Side-chain changes in an antibody Fv modelled against a Burkholderiales translational machinery protein

The binder covers a largely helical surface on its target, a translational machinery protein from Burkholderiales. The patch is rich in threonine and alanine and runs past an aspartate into a short, nonpolar stretch of strand. All structures and binding outcomes described here come from computation rather than experiment.

Target sequence: MSLNNAVVWLDHVKAHVIHFDKDAAESESLKTHSTHPHPHVKHGDSHASEDDNTRFYNEIAATLKDSQQILVVGPAGEKTAFMKHLTANATAIADKVKAVETVDHPSDSQLLSFARQHFISAGGLQ

Starting Fv sequences: VH: QVQLVQSGAEVKKPGSSVKVSCKASGGSINEYAVSWVRQAPGQGLEYLGWIVDLIEFEKYNEKFKGRVTITADKSTSTAYMELSSLRSEDTAVYYCARGNQPIGGFSGLLGYWGQGTMVTVSS VL: DVVMTQSPLSLPVTLGQPASISCRSSQSLVNQYGVTYLYWFQQRPGQSPRRLIYKVSDRASGVPDRFSGSGSGTDFTLKISRVEAEDVGVYYCMQFLDGSITFGQGTKLEIK

The two are predicted to dock like this:
Amino acid sequence: MSLNNAVVWLDHVKAHVIHFDKDAAESESLKTHSTHPHPHVKHGDSHASEDDNTRFYNEIAATLKDSQQILVVGPAGEKTAFMKHLTANATAIADKVKAVETVDHPSDSQLLSFARQHFISAGGLQ
Amino acid sequence: QVQLVQSGAEVKKPGSSVKVSCKASGGSINEYAVSWVRQAPGQGLEYLGWIVDLIEFEKYNEKFKGRVTITADKSTSTAYMELSSLRSEDTAVYYCARGNQPIGGFSGLLGYWGQGTMVTVSS
Amino acid sequence: DVVMTQSPLSLPVTLGQPASISCRSSQSLVNQYGVTYLYWFQQRPGQSPRRLIYKVSDRASGVPDRFSGSGSGTDFTLKISRVEAEDVGVYYCMQFLDGSITFGQGTKLEIK
Repeated sequence: MSLNNAVVWLDHVKAHVIHFDKDAAESESLKTHSTHPHPHVKHGDSHASEDDNTRFYNEIAATLKDSQQILVVGPAGEKTAFMKHLTANATAIADKVKAVETVDHPSDSQLLSFARQHFISAGGLQ
Repeated sequence: QVQLVQSGAEVKKPGSSVKVSCKASGGSINEYAVSWVRQAPGQGLEYLGWIVDLIEFEKYNEKFKGRVTITADKSTSTAYMELSSLRSEDTAVYYCARGNQPIGGFSGLLGYWGQGTMVTVSS
Repeated sequence: DVVMTQSPLSLPVTLGQPASISCRSSQSLVNQYGVTYLYWFQQRPGQSPRRLIYKVSDRASGVPDRFSGSGSGTDFTLKISRVEAEDVGVYYCMQFLDGSITFGQGTKLEIK
């Protein structure tokens, strides 16, 4: 596959994943599996929200398994939480992440342009 | 080329704590994996823990659960390891080590090493 | 917890001859993505450790090509094709599986 670079933008609701090279790009969107808190938390039973985040992060990770270089971005703390998840559970994918940066709600074309510029500046877009 | 410079030797009494510093010159700390490893006299290497400050990740050796804290200060490019409730068995040279690659660059783990800090725990 | 066992623990070698150090793990080091994070370190007398090999067989920058790593699963080997006087020291294998780090006991290489 010639689209060896990836950028992931995520917040608490969704992720945008773009695979690209200098000429081409393919994008996809993923959504969290929970849009609401689970109000029926009992002692010892409060795991639904954690399972949904783990499932969400694992789905994002699955899109990245063949990537050679990855940029992880987002507006707030989810990029940090995703990186903690990768570092704990998917070390080979975490190994490919080159930077973690704050980027506020871009369009897909803005995100792609940002990611291309990042890797060009870092010495190579693959 | 980054160099890691550690704080000087310390002599401590049992039950006290020690905090060893590790300053990066010619580079930074917070976006890299920083590990702490010790070596008792005449013994092998023993891992204490590691952090990546930028992503707020930390992992400790279960043997030291609750006694070891690793932190970083971005503004001074310095990492710290604090070991509490010291025992004579904690007498060792303590090394910091930084990865070669930022974030989760695990191929580059323990690529740069500090000179070591002797911590002696005696009555 | 993964246990790393090295053999031999003491290795006298004649200058110019090959040396081989074995490292065995108590469980497979292949993670769920098929990657093995297995490292070799050298500690010369009076010095800090130095990384020689990462990911089983990849040499770190500045490490001479007389050093090579091999192995898979639970069994790993560091080879020195021709031992030089500067190779004296203690050699450690290290594993990184699921965020945990474990060293082998060390192998002391000496010139006889």

Binder residues are marked HC for the heavy chain or LC for the light chain, and unmarked residues belong to the target. Numbering is sequential along each chain and follows no antibody scheme.

In the starting design, HC Trp50, HC Ile55, HC Glu56 and HC Phe57 of CDR-H2 lie along the helix bearing Thr80, Met83, Thr87 and Ala88. CDR-H3 places HC Phe106 against Thr87, Thr91 and Ala94, and HC Ile103 against Val97 and Val100. The light chain covers the stretch from Asn89 to Asp95.

In step 1, swapping in HC I103V is predicted to leave the Fv about as good a binder as before. Isoleucine rests on Val97 and Val100, and valine keeps both partners while also meeting Ala99. Either branched hydrocarbon seems to suit this nonpolar patch in the starting design, which remains the best design so far.

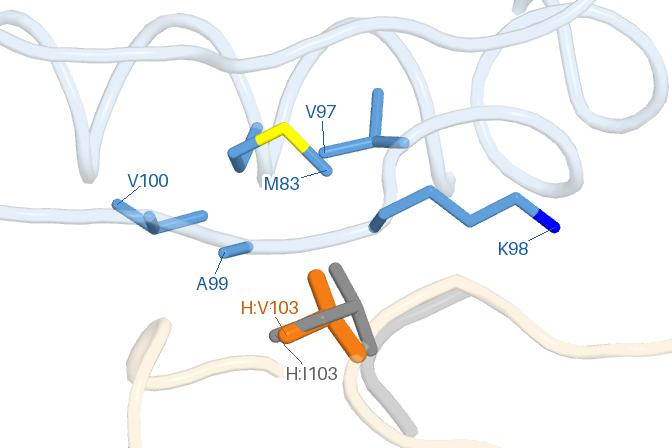
HC I103V beside target Val97, Ala99 and Val100, with the old side chain in gray, the new one in orange and target residues in blue. In every panel, a dashed line is a polar contact in that particular model; the description keeps to bonds found in a majority of the models.

Step 2 combines HC I103Y, HC G105Y, HC S107Y and LC Y37H, and the modelled hold on the target is far weaker. Beforehand, HC Ile103 covers the valines, HC Gly105 grazes Asp95, and HC Ser107 and LC Tyr37 hydrogen-bond to that aspartate. The variant cannot be placed reliably, so its contacts are unknown. Three new rings may overcrowd CDR-H3, but no single change can be blamed, and none is kept.

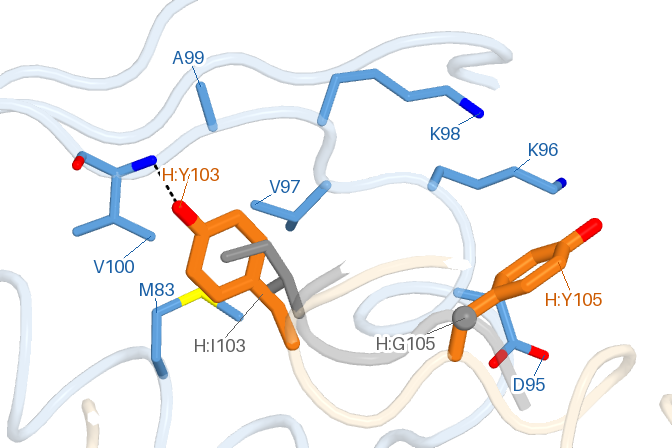
HC I103Y and HC G105Y with target Met83 and the stretch from Asp95 to Val100.

In step 3, the model indicates that LC Y37K weakens the interface. This CDR-L1 tyrosine lies against Thr91 and hydrogen-bonds to Asp95. Lysine still meets Thr91 and forms a salt bridge with Asp95, while the HC Glu56 backbone gains a bond to Lys84. However, hydrogen bonds disappear between HC Ser107 and Asp95, LC Asn31 and Thr91, and LC Gln32 and the Asn89 backbone. The charge pair apparently fails to repay the disturbance around it, and tyrosine stays.

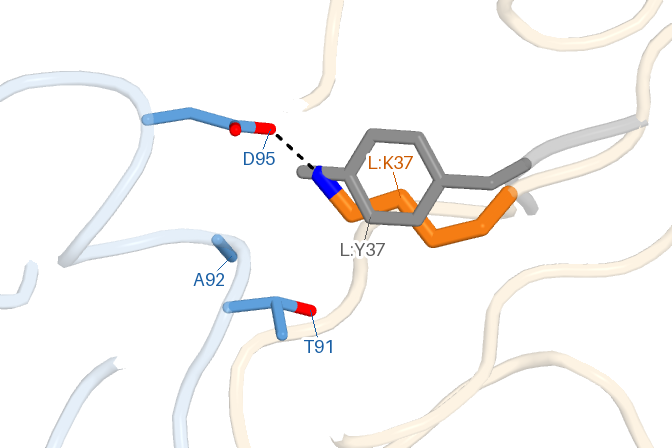
LC Y37K with target Thr91, Ala92 and Asp95.

Step 4 makes HC I55T, and predicted binding trails that of the best design so far. Both residues contact Met83 from CDR-H2, so no lost partner explains the result. The smaller, more polar threonine is plausibly a poorer match for methionine's nonpolar side chain. Isoleucine is retained.

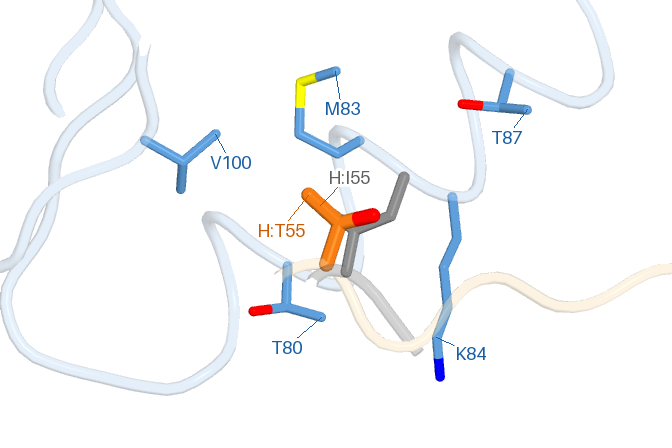
HC I55T with target Thr80, Met83, Lys84 and Thr87.

For LC Q32K in step 5, the computed outcome is essentially a tie with the best design so far. Glutamine and lysine each donate a hydrogen bond from CDR-L1 to the Asn89 backbone. A backbone carbonyl can accept from either, which may be why the added charge matters little. The change is not carried forward.

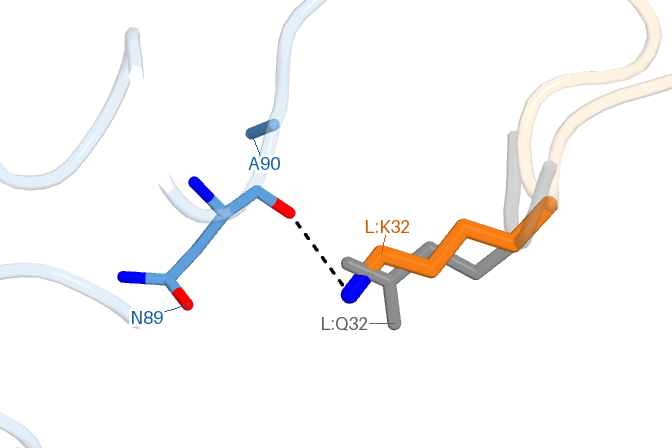
LC Q32K with target Asn89 and Ala90.

In step 6, introducing LC V35W and LC F96P is expected to leave a much weaker binder. In CDR-L1, tryptophan keeps the valine's contact with Ala92 and extends to Lys96. In CDR-L3, proline gives up the phenylalanine's packing against Thr91. LC Lys55 also ends up near Lys96, bringing like charges together. Lost packing and repulsion could both contribute, but the two changes are not separated here, and both are dropped.

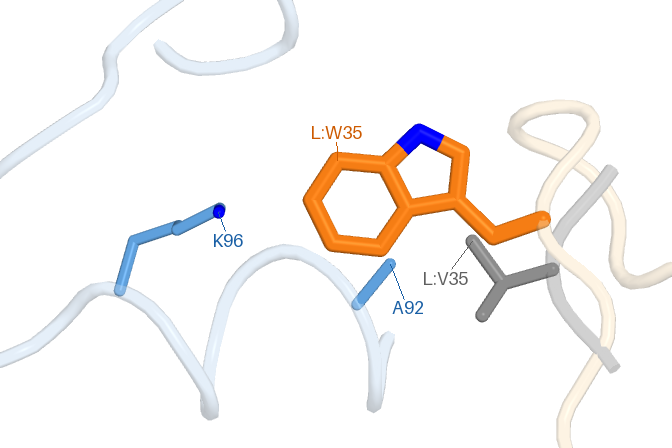
LC V35W with target Ala92 and Lys96.

In the HC F106W variant of step 7, the predicted hold on the target is stronger. Tryptophan preserves the contacts with Thr87, Thr91 and Ala94 and the bond from its own backbone to Asp95. Its larger ring also lies against Asp95, and it donates a hydrogen bond to the Thr91 backbone, which a phenyl ring cannot do. Nearby, HC Gly105 takes over from HC Ser107 in bonding to Asp95. The added surface and donor probably underlie the gain, and this becomes the best design so far.

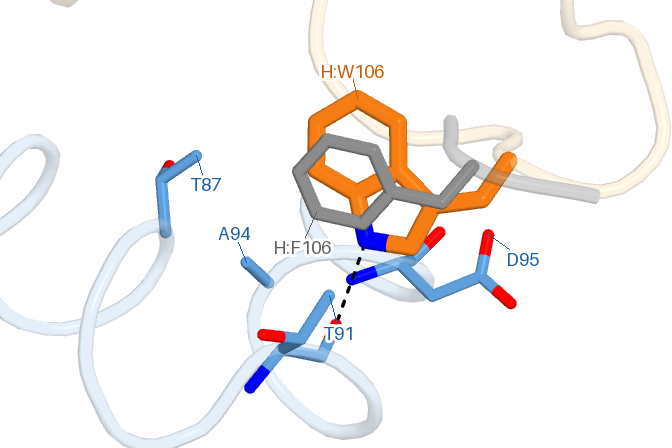
HC F106W with target Thr87, Thr91, Ala94 and Asp95.

Step 8 applies HC I103V to this new background, and the model reports a greatly weakened interface. Isoleucine here spans Val97, Ala99 and Val100, whereas valine misses Ala99, and HC Ser107 regains a bond to Asp95. Such modest differences do not account well for so large a loss. The contrast with step 1 suggests that the change depends on its surroundings, and it is set aside.

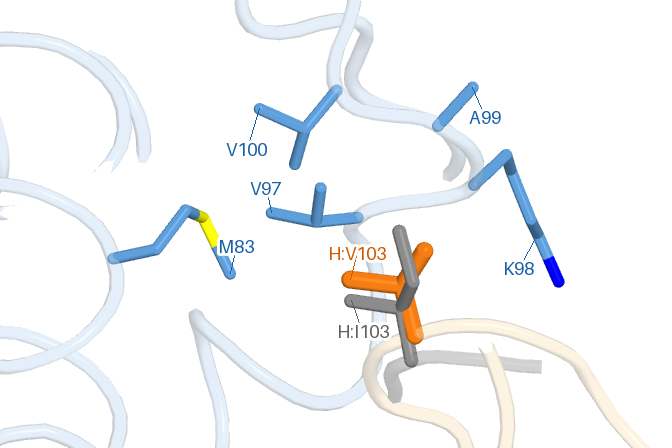
HC I103V with target Met83, Val97, Ala99 and Val100.

With HC I103R in step 9, computed binding falls far behind that of the best design so far. No dependable bound arrangement emerges to compare with the isoleucine's seat on Val97, Ala99 and Val100. A long, charged side chain is presumably hard to accommodate on this small nonpolar patch. The change is discarded.

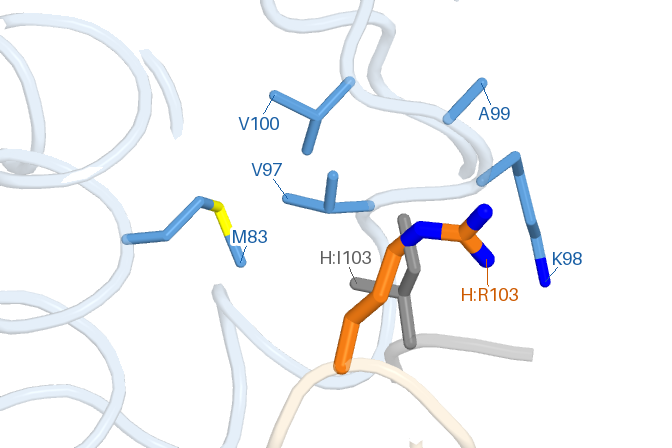
HC I103R with target Met83 and the stretch from Val97 to Val100.

Step 10 pairs HC D53P with HC W106R, and the predicted outcome is a large loss. Neither residue at HC position 53 makes lasting contact with the target, although proline could reshape CDR-H2. Arginine keeps the Thr91 packing and the backbone bond to Asp95, and bonds to the Thr87 backbone, but lacks the ring's broad coverage. HC Glu56 leaves Thr80, HC Ile103 trades Ala99 for Met83, and bonding to Asp95 shifts partly from HC Gly105 to HC Ser107. Either change could be responsible, and neither is kept.

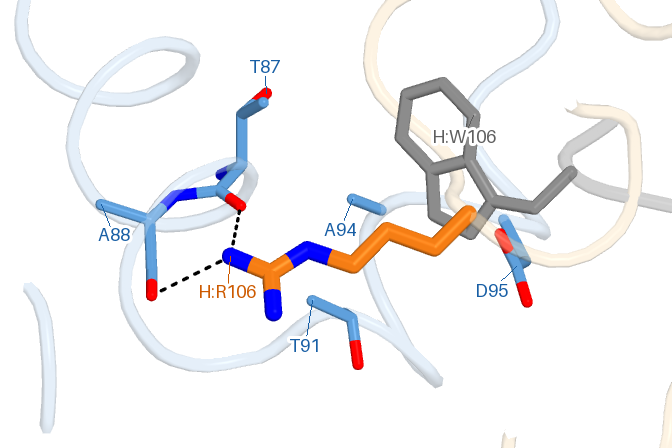
HC W106R with target Thr87, Ala88, Thr91, Ala94 and Asp95.

In step 11, swapping in LC F96Q is predicted to make the Fv a far weaker binder. Phenylalanine sits against Thr91, which glutamine only brushes. The effect spreads to the other chain, where HC Gly105 loses its bonds to Asp95 and HC Trp106 its bond to the Thr91 backbone. The ring may therefore both cover Thr91 and brace CDR-H3, a reading consistent with step 6. Phenylalanine stays.

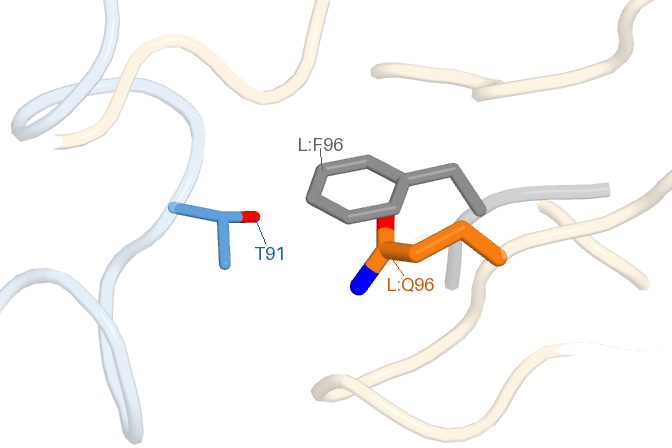
LC F96Q with target Thr91.

Step 12 joins HC W106F to LC G99A, and the modelled hold on the target is stronger. Phenylalanine still covers Thr91, Ala94 and Asp95 but gives up Thr87 and the bond to the Thr91 backbone, and HC Ile103 loses Val97. In CDR-L3, where glycine only skims Thr91, alanine lightly meets Thr87 and Ala88 as well. Since step 7 favors tryptophan, the alanine may be helping by filling space or steadying its loop, but it is not tested alone and the contacts do not settle the matter. Both changes enter the best design so far.

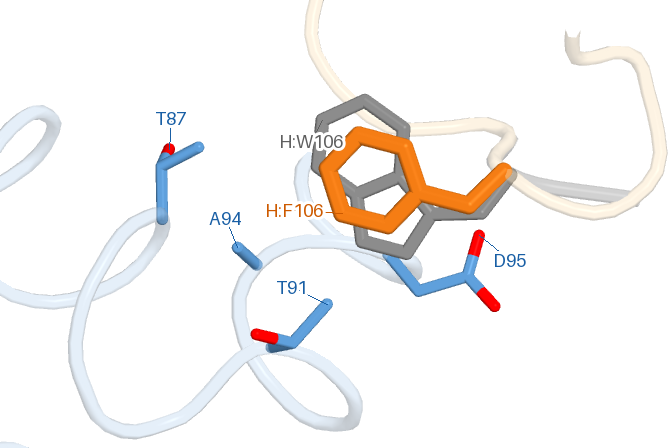
HC W106F with target Thr87, Thr91, Ala94 and Asp95.

In step 13, the model finds that HC I103V leaves the interface about as strong as before. Isoleucine contacts Ala99 and Val100, while valine contacts Val97 and Val100, and the HC Gly104 backbone now pairs with that of Val97. These exchanges appear to balance, and the change is not adopted.

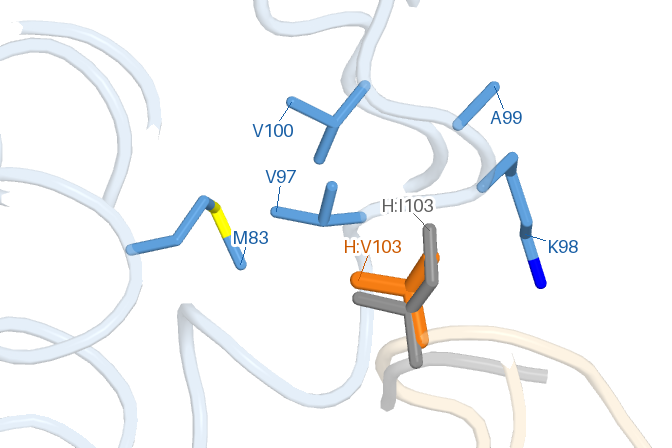
HC I103V with target Val97, Lys98, Ala99 and Val100.

Step 14 combines HC V52L, HC I103V, HC F106W and LC D58N, and predicted binding surpasses that of the best design so far. Valine lies along the whole stretch from Val97 to Val100, where isoleucine meets only Ala99 and Val100. Tryptophan recovers Thr87 and the bond to the Thr91 backbone, HC Gly104 pairs with the Val97 backbone, and LC Ala99 settles against Thr87. HC position 52 in CDR-H2 and LC position 58 in CDR-L2 have no persistent target contact before or after, so any effect of theirs is probably indirect. The gain belongs to the set, and all four changes are kept.

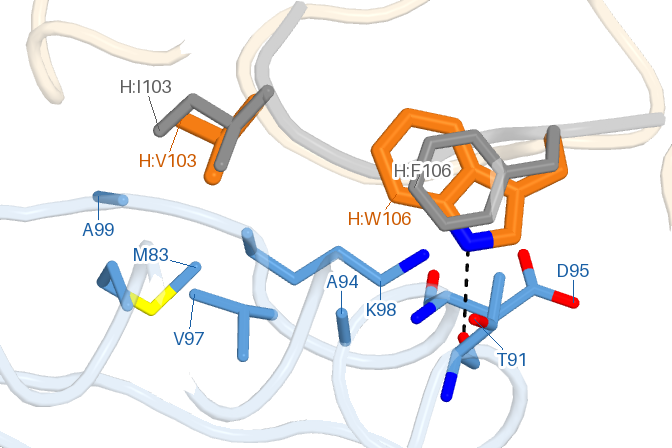
HC F106W and HC I103V with target Thr91, Ala94, Asp95, Val97, Lys98 and Ala99.

The step 14 variant is the best overall, with a confidently modelled interface and predicted binding far above that of the start. It differs from the start by HC V52L, HC I103V, HC F106W, LC D58N and LC G99A.

Final Fv sequences: VH: QVQLVQSGAEVKKPGSSVKVSCKASGGSINEYAVSWVRQAPGQGLEYLGWILDLIEFEKYNEKFKGRVTITADKSTSTAYMELSSLRSEDTAVYYCARGNQPVGGWSGLLGYWGQGTMVTVSS VL: DVVMTQSPLSLPVTLGQPASISCRSSQSLVNQYGVTYLYWFQQRPGQSPRRLIYKVSNRASGVPDRFSGSGSGTDFTLKISRVEAEDVGVYYCMQFLDASITFGQGTKLEIK

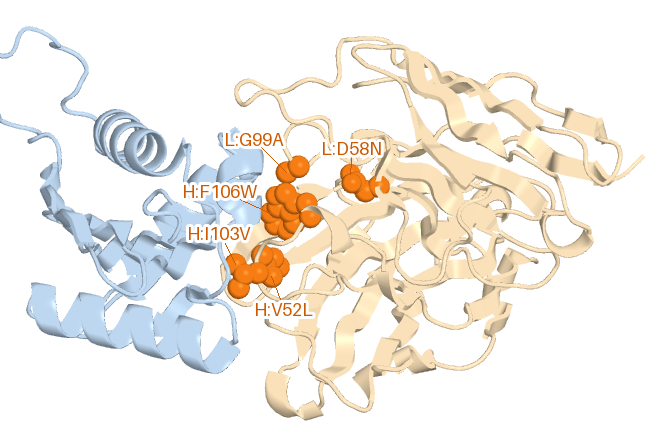
The whole final complex, with the target in pale blue, the binder in pale orange and the side chains that differ from the start as orange spheres.

The predictions favor aromatic cover around Thr91, supplied by LC Phe96 and a ring at HC position 106, where tryptophan wins the only isolated comparison with phenylalanine. A small LC Ala99 accompanies them against Thr87 in the best design. They also favor branched nonpolar side chains at HC position 55, against Met83, and HC position 103, against Val97 to Val100. At the latter position, the choice between isoleucine and valine depends on the rest of the binder.

Polar contacts center on Asp95, which in the best design engages LC Tyr37, LC Lys55 and the backbone of HC Gly105 and HC Trp106. At the Asn89 backbone, either glutamine or lysine serves at LC position 32. The predictions argue against lysine in place of LC Tyr37, against loading CDR-H3 with several new bulky residues while also altering that tyrosine, and against polar or charged replacements at the nonpolar contacts made by HC positions 55 and 103 and LC position 96.